Side-chain swaps in a minibinder against a DH domain-containing protein

The target was a DH domain-containing protein from Rhabditida, and the sequence used may be just one domain of it. The binding site lay on helices and mixed aromatic and aliphatic side chains with charged ones.

Target sequence: MISQYYCFFQEDYAANLIEESGKNCTETHLTEGEFGTDDLHYLIDFDMAFLGDQPAAYQKHIENIRKEYAHLDDAEYNSQRLKILELFLQIPNIFATKELRERYEEQARKNILNEIDQLSSYKTT

The starting minibinder, 87 residues long: QSDAEERQLRIEVIARIAKRMMIRFIERASPEDEPVVEFLRRLLNLSSNELYARLERIAREKGLEPIESHAIGALIMEAIAEFLESQ

Structure prediction before any mutation:
Amino acid sequence: MISQYYCFFQEDYAANLIEESGKNCTETHLTEGEFGTDDLHYLIDFDMAFLGDQPAAYQKHIENIRKEYAHLDDAEYNSQRLKILELFLQIPNIFATKELRERYEEQARKNILNEIDQLSSYKTT
Amino acid sequence: QSDAEERQLRIEVIARIAKRMMIRFIERASPEDEPVVEFLRRLLNLSSNELYARLERIAREKGLEPIESHAIGALIMEAIAEFLESQ
């Protein structure tokens, strides 16, 4: 009884939307000036909103992320983190929707650049 | 004000998705599921703010992630589990 409800709702409606519409759902990130208006675009943006937090709050976020990956040494962590951050800088739009892009895009890019600078400074000898 | 507007947008979007998932379940439910269907219909009658607050409470109590895209279904399942335990 409970397992049938678990299976039904674990077929995550949002995850299925992402999988079935993968390239179409991400096209608004790849096309300068385009905005997404679907629930999927809002869900993705909500998950990314922390990137655009004020710098003090962003610093707390990156400290928490580091703790989640405590099993990686600094070299492994920094290398993986830098790759992810550089990917965000390469895409035209971090946020798909008009509302979240207008609010967070600029601050998110500043936060990412600042974190890249912090991670790069650890390599001084 | 813009913080309040964004929060309201988040509440409305997440509640709409949760309600859509519940409607899909109700449309495919068997007669054996009637107690659960009735419970979900009551959730559908909640305002977006009321439904969101209920899911947010469950998320905190069960140690689930903040309400992210991947958690909505799990939160509905936990709400059903709480209902069934209370019967």

All structures and outcomes here were computed from predicted interfaces rather than measured. Each candidate was made from the best design so far, called the reference, and compared with it. Swaps were always in the binder.

The first candidate carried A74→M, and by the model's reckoning it was a stronger binder than the starting design. In helix 4, both the alanine and the methionine only grazed target Q10, while elsewhere binder D33 lost its hydrogen bond to target Q4. Those contacts did not explain the gain. The swap was kept in the new reference.

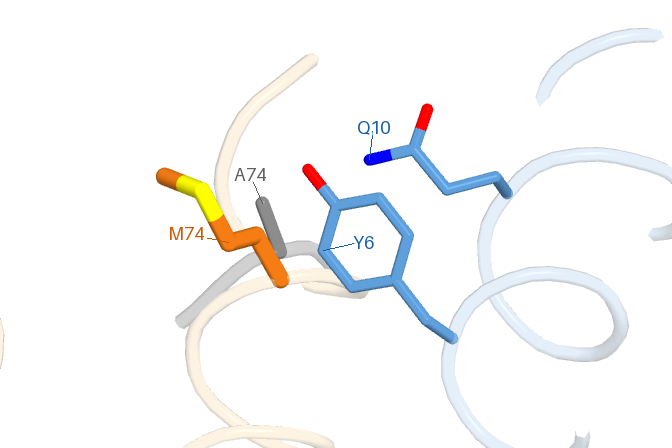
A74→M near target Y6 and Q10, with the old side chain gray, the new one orange and the target's residues blue. These views use one predicted model apiece and draw its polar contacts as dashes; only those that persist from model to model count as bonds in the text.

In this model, L9→F appeared to leave the binder far worse at binding the target. The helix 1 leucine had packed against target Y42 and E99, whereas the phenylalanine variant could not be placed with confidence. Both side chains are hydrophobic, so the trouble may have been fitting a broad, rigid ring into a space suited to leucine. L9 stayed.

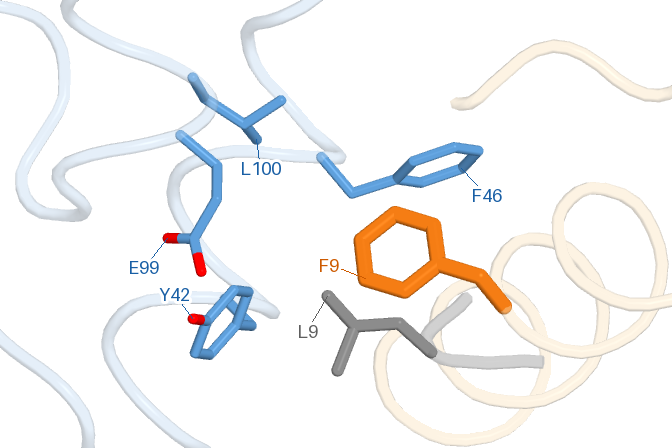
L9→F beside target Y42, F46, E99 and L100.

The R10→Y variant was predicted to bind the target worse, and was dropped. The arginine, in helix 1, had rested against target F46, and with tyrosine there was no reliable bound arrangement to inspect. Pairing two aromatic rings can look attractive, but arginine's flexibility or positive charge may have suited this spot better.

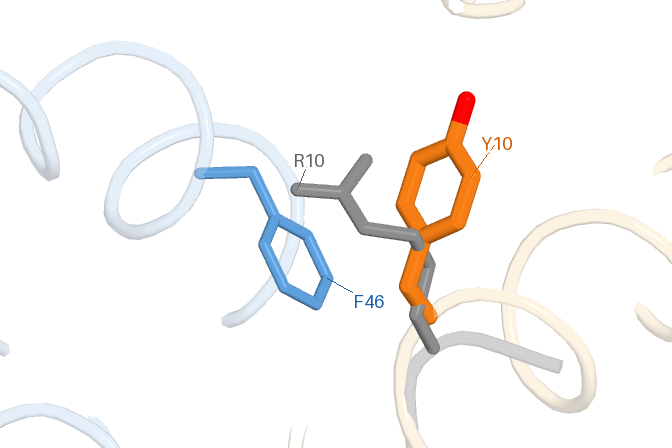
R10→Y next to target F46.

S69→Y came out as probably far looser than the reference in the prediction. The serine in helix 4 had sat against target L43 and hydrogen-bonded to target D47. Tyrosine also offers a hydroxyl, but at the far end of a large ring, which presumably could not reproduce that close fit. The model found no convincing placement for the variant, and serine was retained.

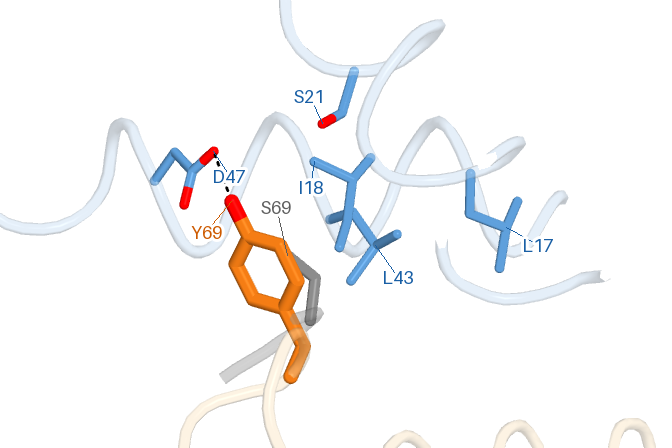
S69→Y among target L17, I18, S21, L43 and D47.

With Q1→P, the model reckoned the candidate a stronger binder than the reference. The glutamine, in the loop at the binder's N-terminus, had made no consistent contact. Proline lay against target E99 and R103, and binder E6 picked up packing with target L100. A compact, constrained ring may have settled the chain end onto the target surface. This became the reference, now carrying Q1→P + A74→M.

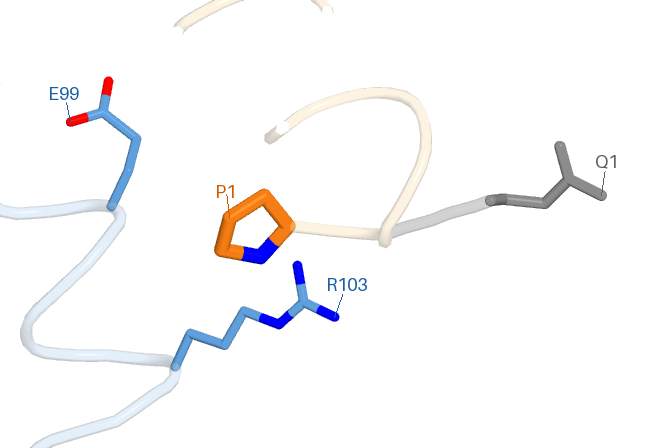
Q1→P by target E99 and R103, with the old binder laid onto the new pose.

L84→P appeared to make the binder much worse at engaging the target in this model, and was rejected. The leucine had only brushed target I2 and Y5, yet the variant had no trustworthy pose. Position 84 lay in helix 4, and proline lacks the backbone NH that helical hydrogen bonding needs, so a disturbed helix seemed a likelier cause than lost side-chain contact.

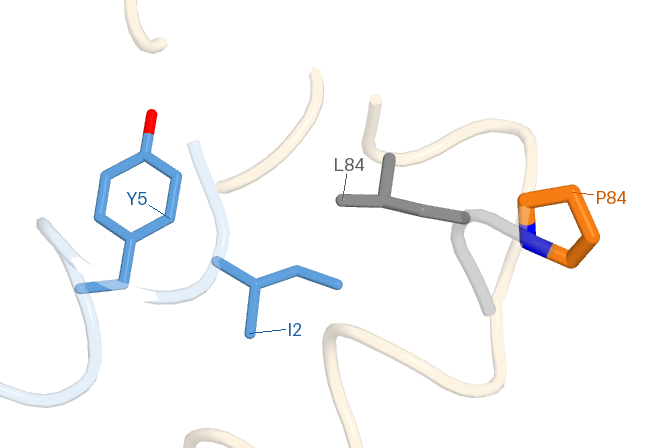
L84→P near target I2 and Y5.

The E6→L candidate was computed to bind about as well as the reference. In helix 1, the glutamate had packed against target L100, R103 and Y104, with a salt bridge to R103 and a hydrogen bond to Y104. Leucine kept only the R103 packing. Binder P1 also lost its packing on R103, S2 its backbone hydrogen bond to that residue, and V13 its packing on target F46, while binder R16 gained packing on target D39. The contacts did not explain why so much loss cost so little. E6 remained.

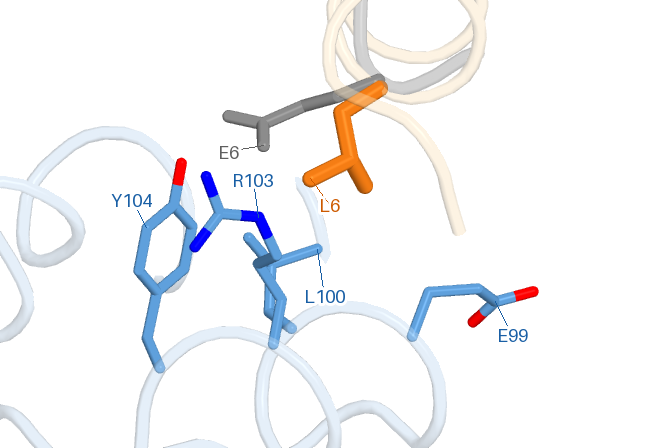
E6→L with target E99, L100, R103 and Y104.

The model flagged S69→I as probably far looser than the reference. Serine had touched target L43, hydrogen-bonded to D47, and made backbone hydrogen bonds with target Y13 and D47. The isoleucine complex was too uncertain to read. A bulkier, branched side chain without a hydroxyl was plausibly a poor match for this close, partly polar site, and the swap was discarded.

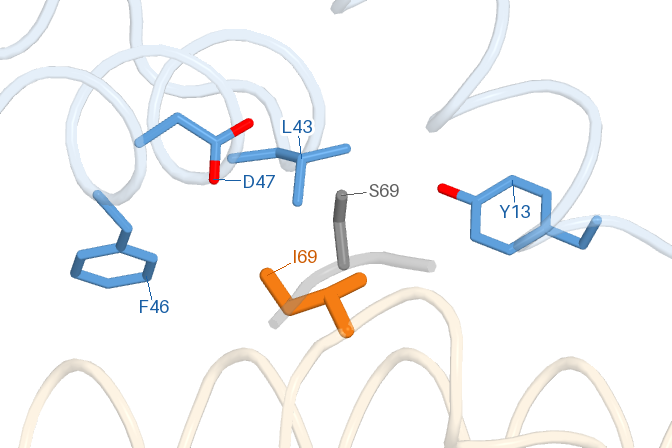
S69→I beside target Y13, L43, F46 and D47.

By the model's reckoning, M77→V gave a stronger binder than the reference. The helix 4 methionine had contacted target I2, Y5 and Y6. Valine sat against Y5, Y6 and F9 instead, while binder I80 lost its packing on F9. The short hydrophobic side chain may have nestled more neatly into this aromatic patch. The reference became Q1→P + A74→M + M77→V.

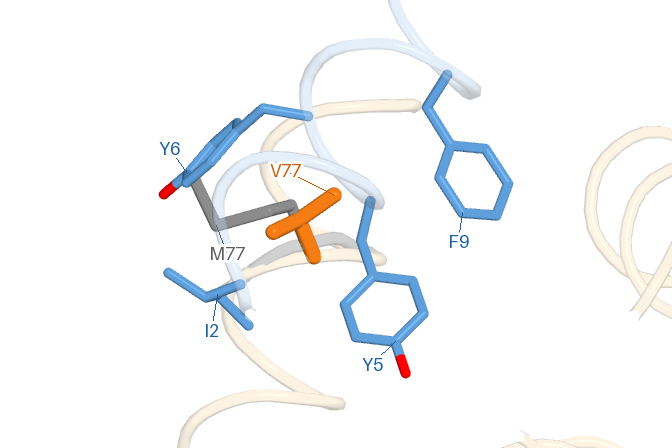
M77→V against target I2, Y5, Y6 and F9.

In this model, E6→M appeared to leave the binder worse at binding the target. Methionine packed against target F46, L100 and R103, but gave up glutamate's salt bridge to R103 and its packing and hydrogen bond with Y104. Binder P1 and S2 again lost their hold on R103. Since leucine had shed the same polar bonds without a clear penalty, their loss alone could not account for the result. Glutamate was kept.

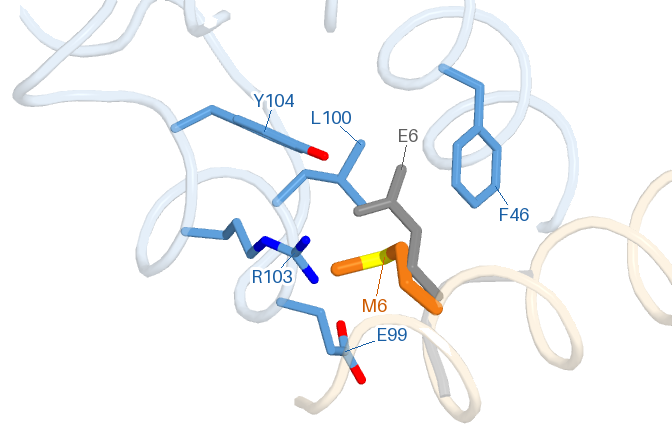
E6→M among target F46, E99, L100, R103 and Y104.

The S69→R variant was predicted to bind far worse, and was set aside. Arginine packed against target L43 and D47 and formed a salt bridge with D47, but serine's hydrogen bonds to D47, including the backbone one, disappeared. Binder I72 also lost its packing on L43. Taken with tyrosine and isoleucine, this suggested a site with little spare room, even for a complementary charge.

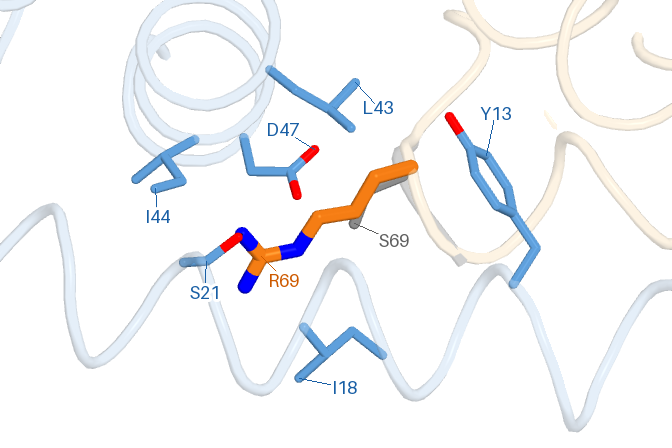
S69→R with target Y13, I18, S21, L43, I44 and D47.

For R16→N, the computed verdict was probably much looser than the reference. The helix 1 arginine had formed a salt bridge with target D39, which asparagine replaced with a hydrogen bond. Binder I80 regained packing on target F9. A short, neutral amide was apparently a poor substitute for a long, positive side chain facing this carboxylate, and R16 stayed.

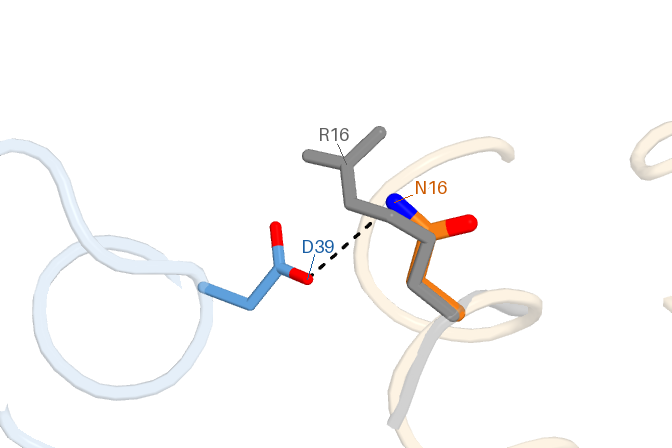
R16→N opposite target D39.

The I76→V candidate was, by the model's estimate, a weaker binder than the reference. Both residues packed against target F9 from helix 4. Binder S69 even gained a backbone hydrogen bond to target Y13, and binder I80 gained packing on F9, so the contacts gave no clear cause. Valine, one carbon smaller, may have filled the space less fully. Isoleucine was retained.

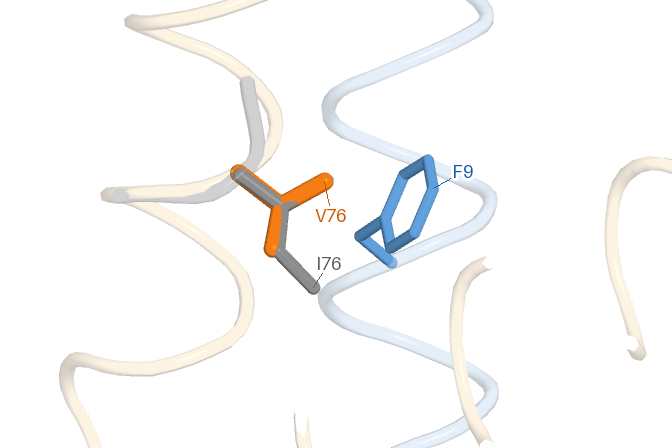
I76→V beside target F9.

E68→P appeared to leave the binder better at binding the target in this model. This loop residue, just ahead of helix 4, made only glancing contact with target D47 before and after. Proline may have stiffened the loop leading into S69, or removing a negative charge near D47 may have eased repulsion, though the contacts established neither. The swap joined the reference.

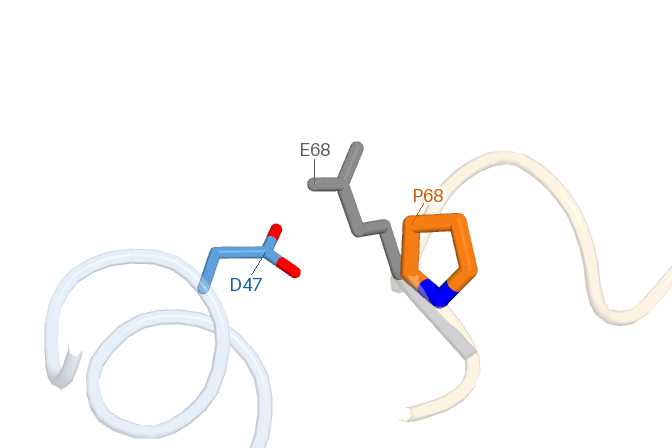
E68→P near target D47.

The R10→E variant was expected to bind the target far worse. Glutamate still lay against target F46, as arginine had, and binder L9 gained packing there too, so lost contact was not the explanation. Charge may have mattered, since an aromatic face generally suits a cation better than an anion. That would also fit the milder setback with neutral tyrosine. The reference kept R10.

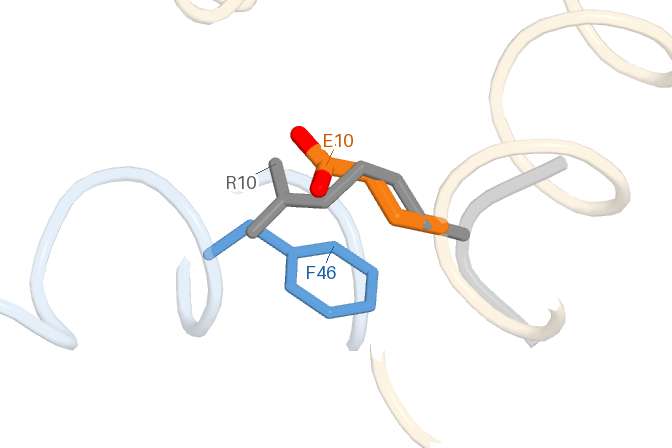
R10→E next to target F46.

L9→G was flagged by the model as probably far looser than the reference, and was not kept. Glycine removed the side chain that had rested on target Y42 and E99, and no dependable binding pose emerged. It probably left a gap at the interface, and its flexible backbone could also have destabilized helix 1.

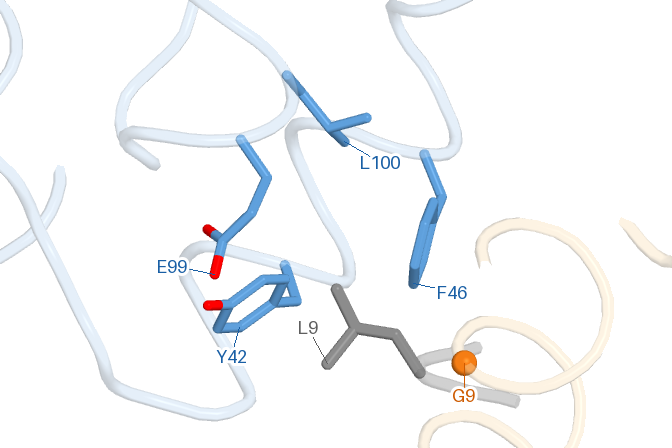
L9→G with target Y42, F46, E99 and L100.

By the model's reckoning, R16→E made a far weaker binder than the reference. The swap put a negative side chain where arginine had paired with the negative target D39, and the variant's position on the target was uncertain. Repulsion was a reasonable inference, and together with the asparagine result it pointed to a need for positive charge here. Arginine stayed.

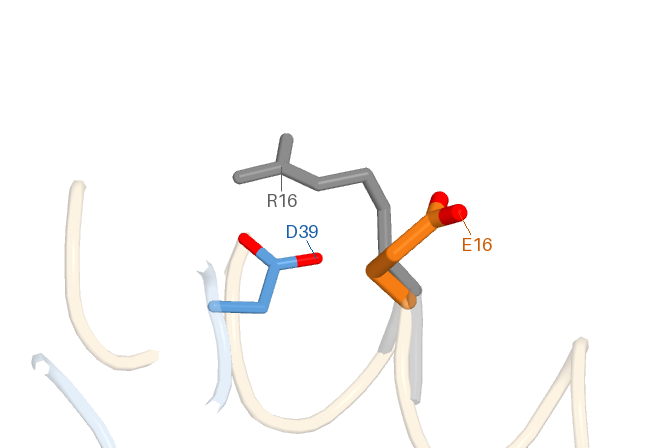
R16→E by target D39, with the variant laid onto the earlier design's pose.

In this model, L9→R appeared to leave the binder much worse at binding the target. Leucine had packed against target Y42 and E99. Arginine kept the Y42 packing and made a hydrogen bond to Y42 and a salt bridge with E99, but those bonds may not have repaid the cost of confining a long, charged group. As with phenylalanine and glycine, the result suggested a preference for a medium-sized hydrophobic residue, and L9 remained.

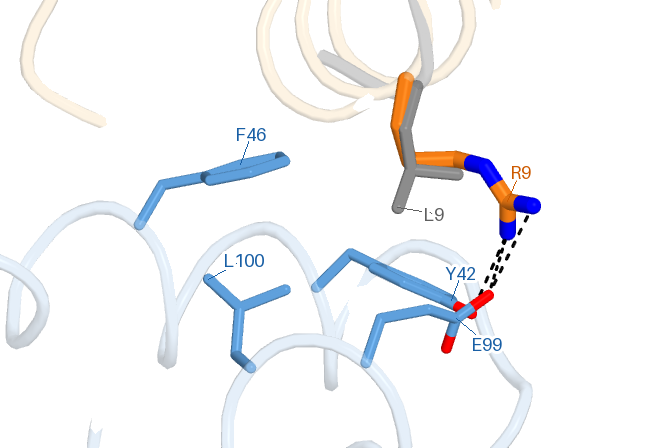
L9→R among target Y42, F46, E99 and L100.

The D3→S variant was predicted to bind about as well as the reference. The aspartate at the start of helix 1 had formed a salt bridge with target R103, which serine hardly reached. That bridge may have been dispensable because binder E6 also paired with R103. The swap was not carried forward.

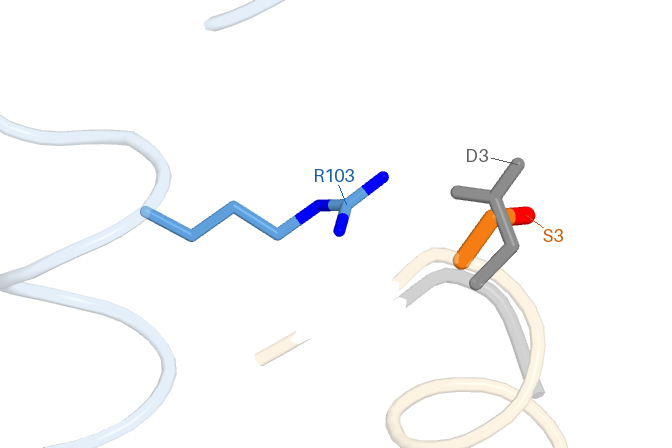
D3→S near target R103.

The best design overall was Q1→P + E68→P + A74→M + M77→V. It was predicted to bind far better than the starting design, and its interface was modelled with confidence.

Final sequence: PSDAEERQLRIEVIARIAKRMMIRFIERASPEDEPVVEFLRRLLNLSSNELYARLERIAREKGLEPIPSHAIGMLIVEAIAEFLESQ

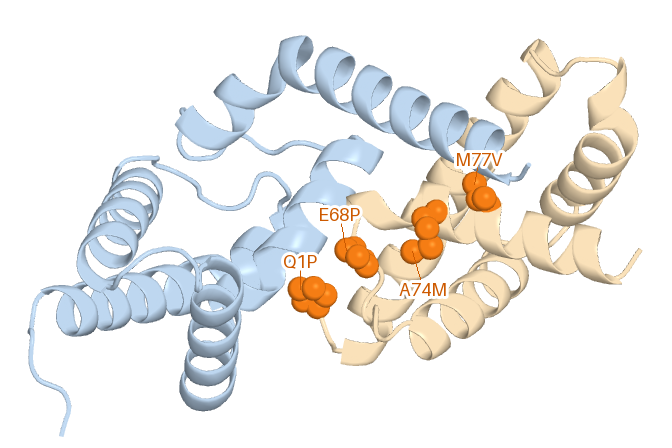
The whole final complex, with the target pale blue, the binder pale orange and the side chains that differ from the start as orange spheres.

For this target, the predictions favored an interface carried mainly by binder helices 1 and 4. Along helix 1, they preferred leucine at position 9 against target Y42 and E99, arginine at 10 against target F46, and arginine at 16 paired with target D39. The binder's acidic residues facing target R103 were more negotiable, with serine tolerated at 3 and leucine, though not methionine, at 6.

Along helix 4, the predictions favored a small hydrogen-bonding serine at 69 beside target Y13, L43 and D47, and branched hydrophobic residues on the aromatic patch: isoleucine at 76 against target F9, and valine at 77 against target Y5, Y6 and F9. Methionine was preferred to alanine at 74 and lay against target Y6 in the final model. Proline suited loop positions 1 and 68.

The predictions argued against proline at helical position 84, bulk at 69, a shorter side chain at 76, loss or reversal of the positive charges at 10 and 16, and aromatic, tiny or charged replacements at 9. At positions 9 and 69, they favored the existing leucine and serine even over an arginine that added a salt bridge.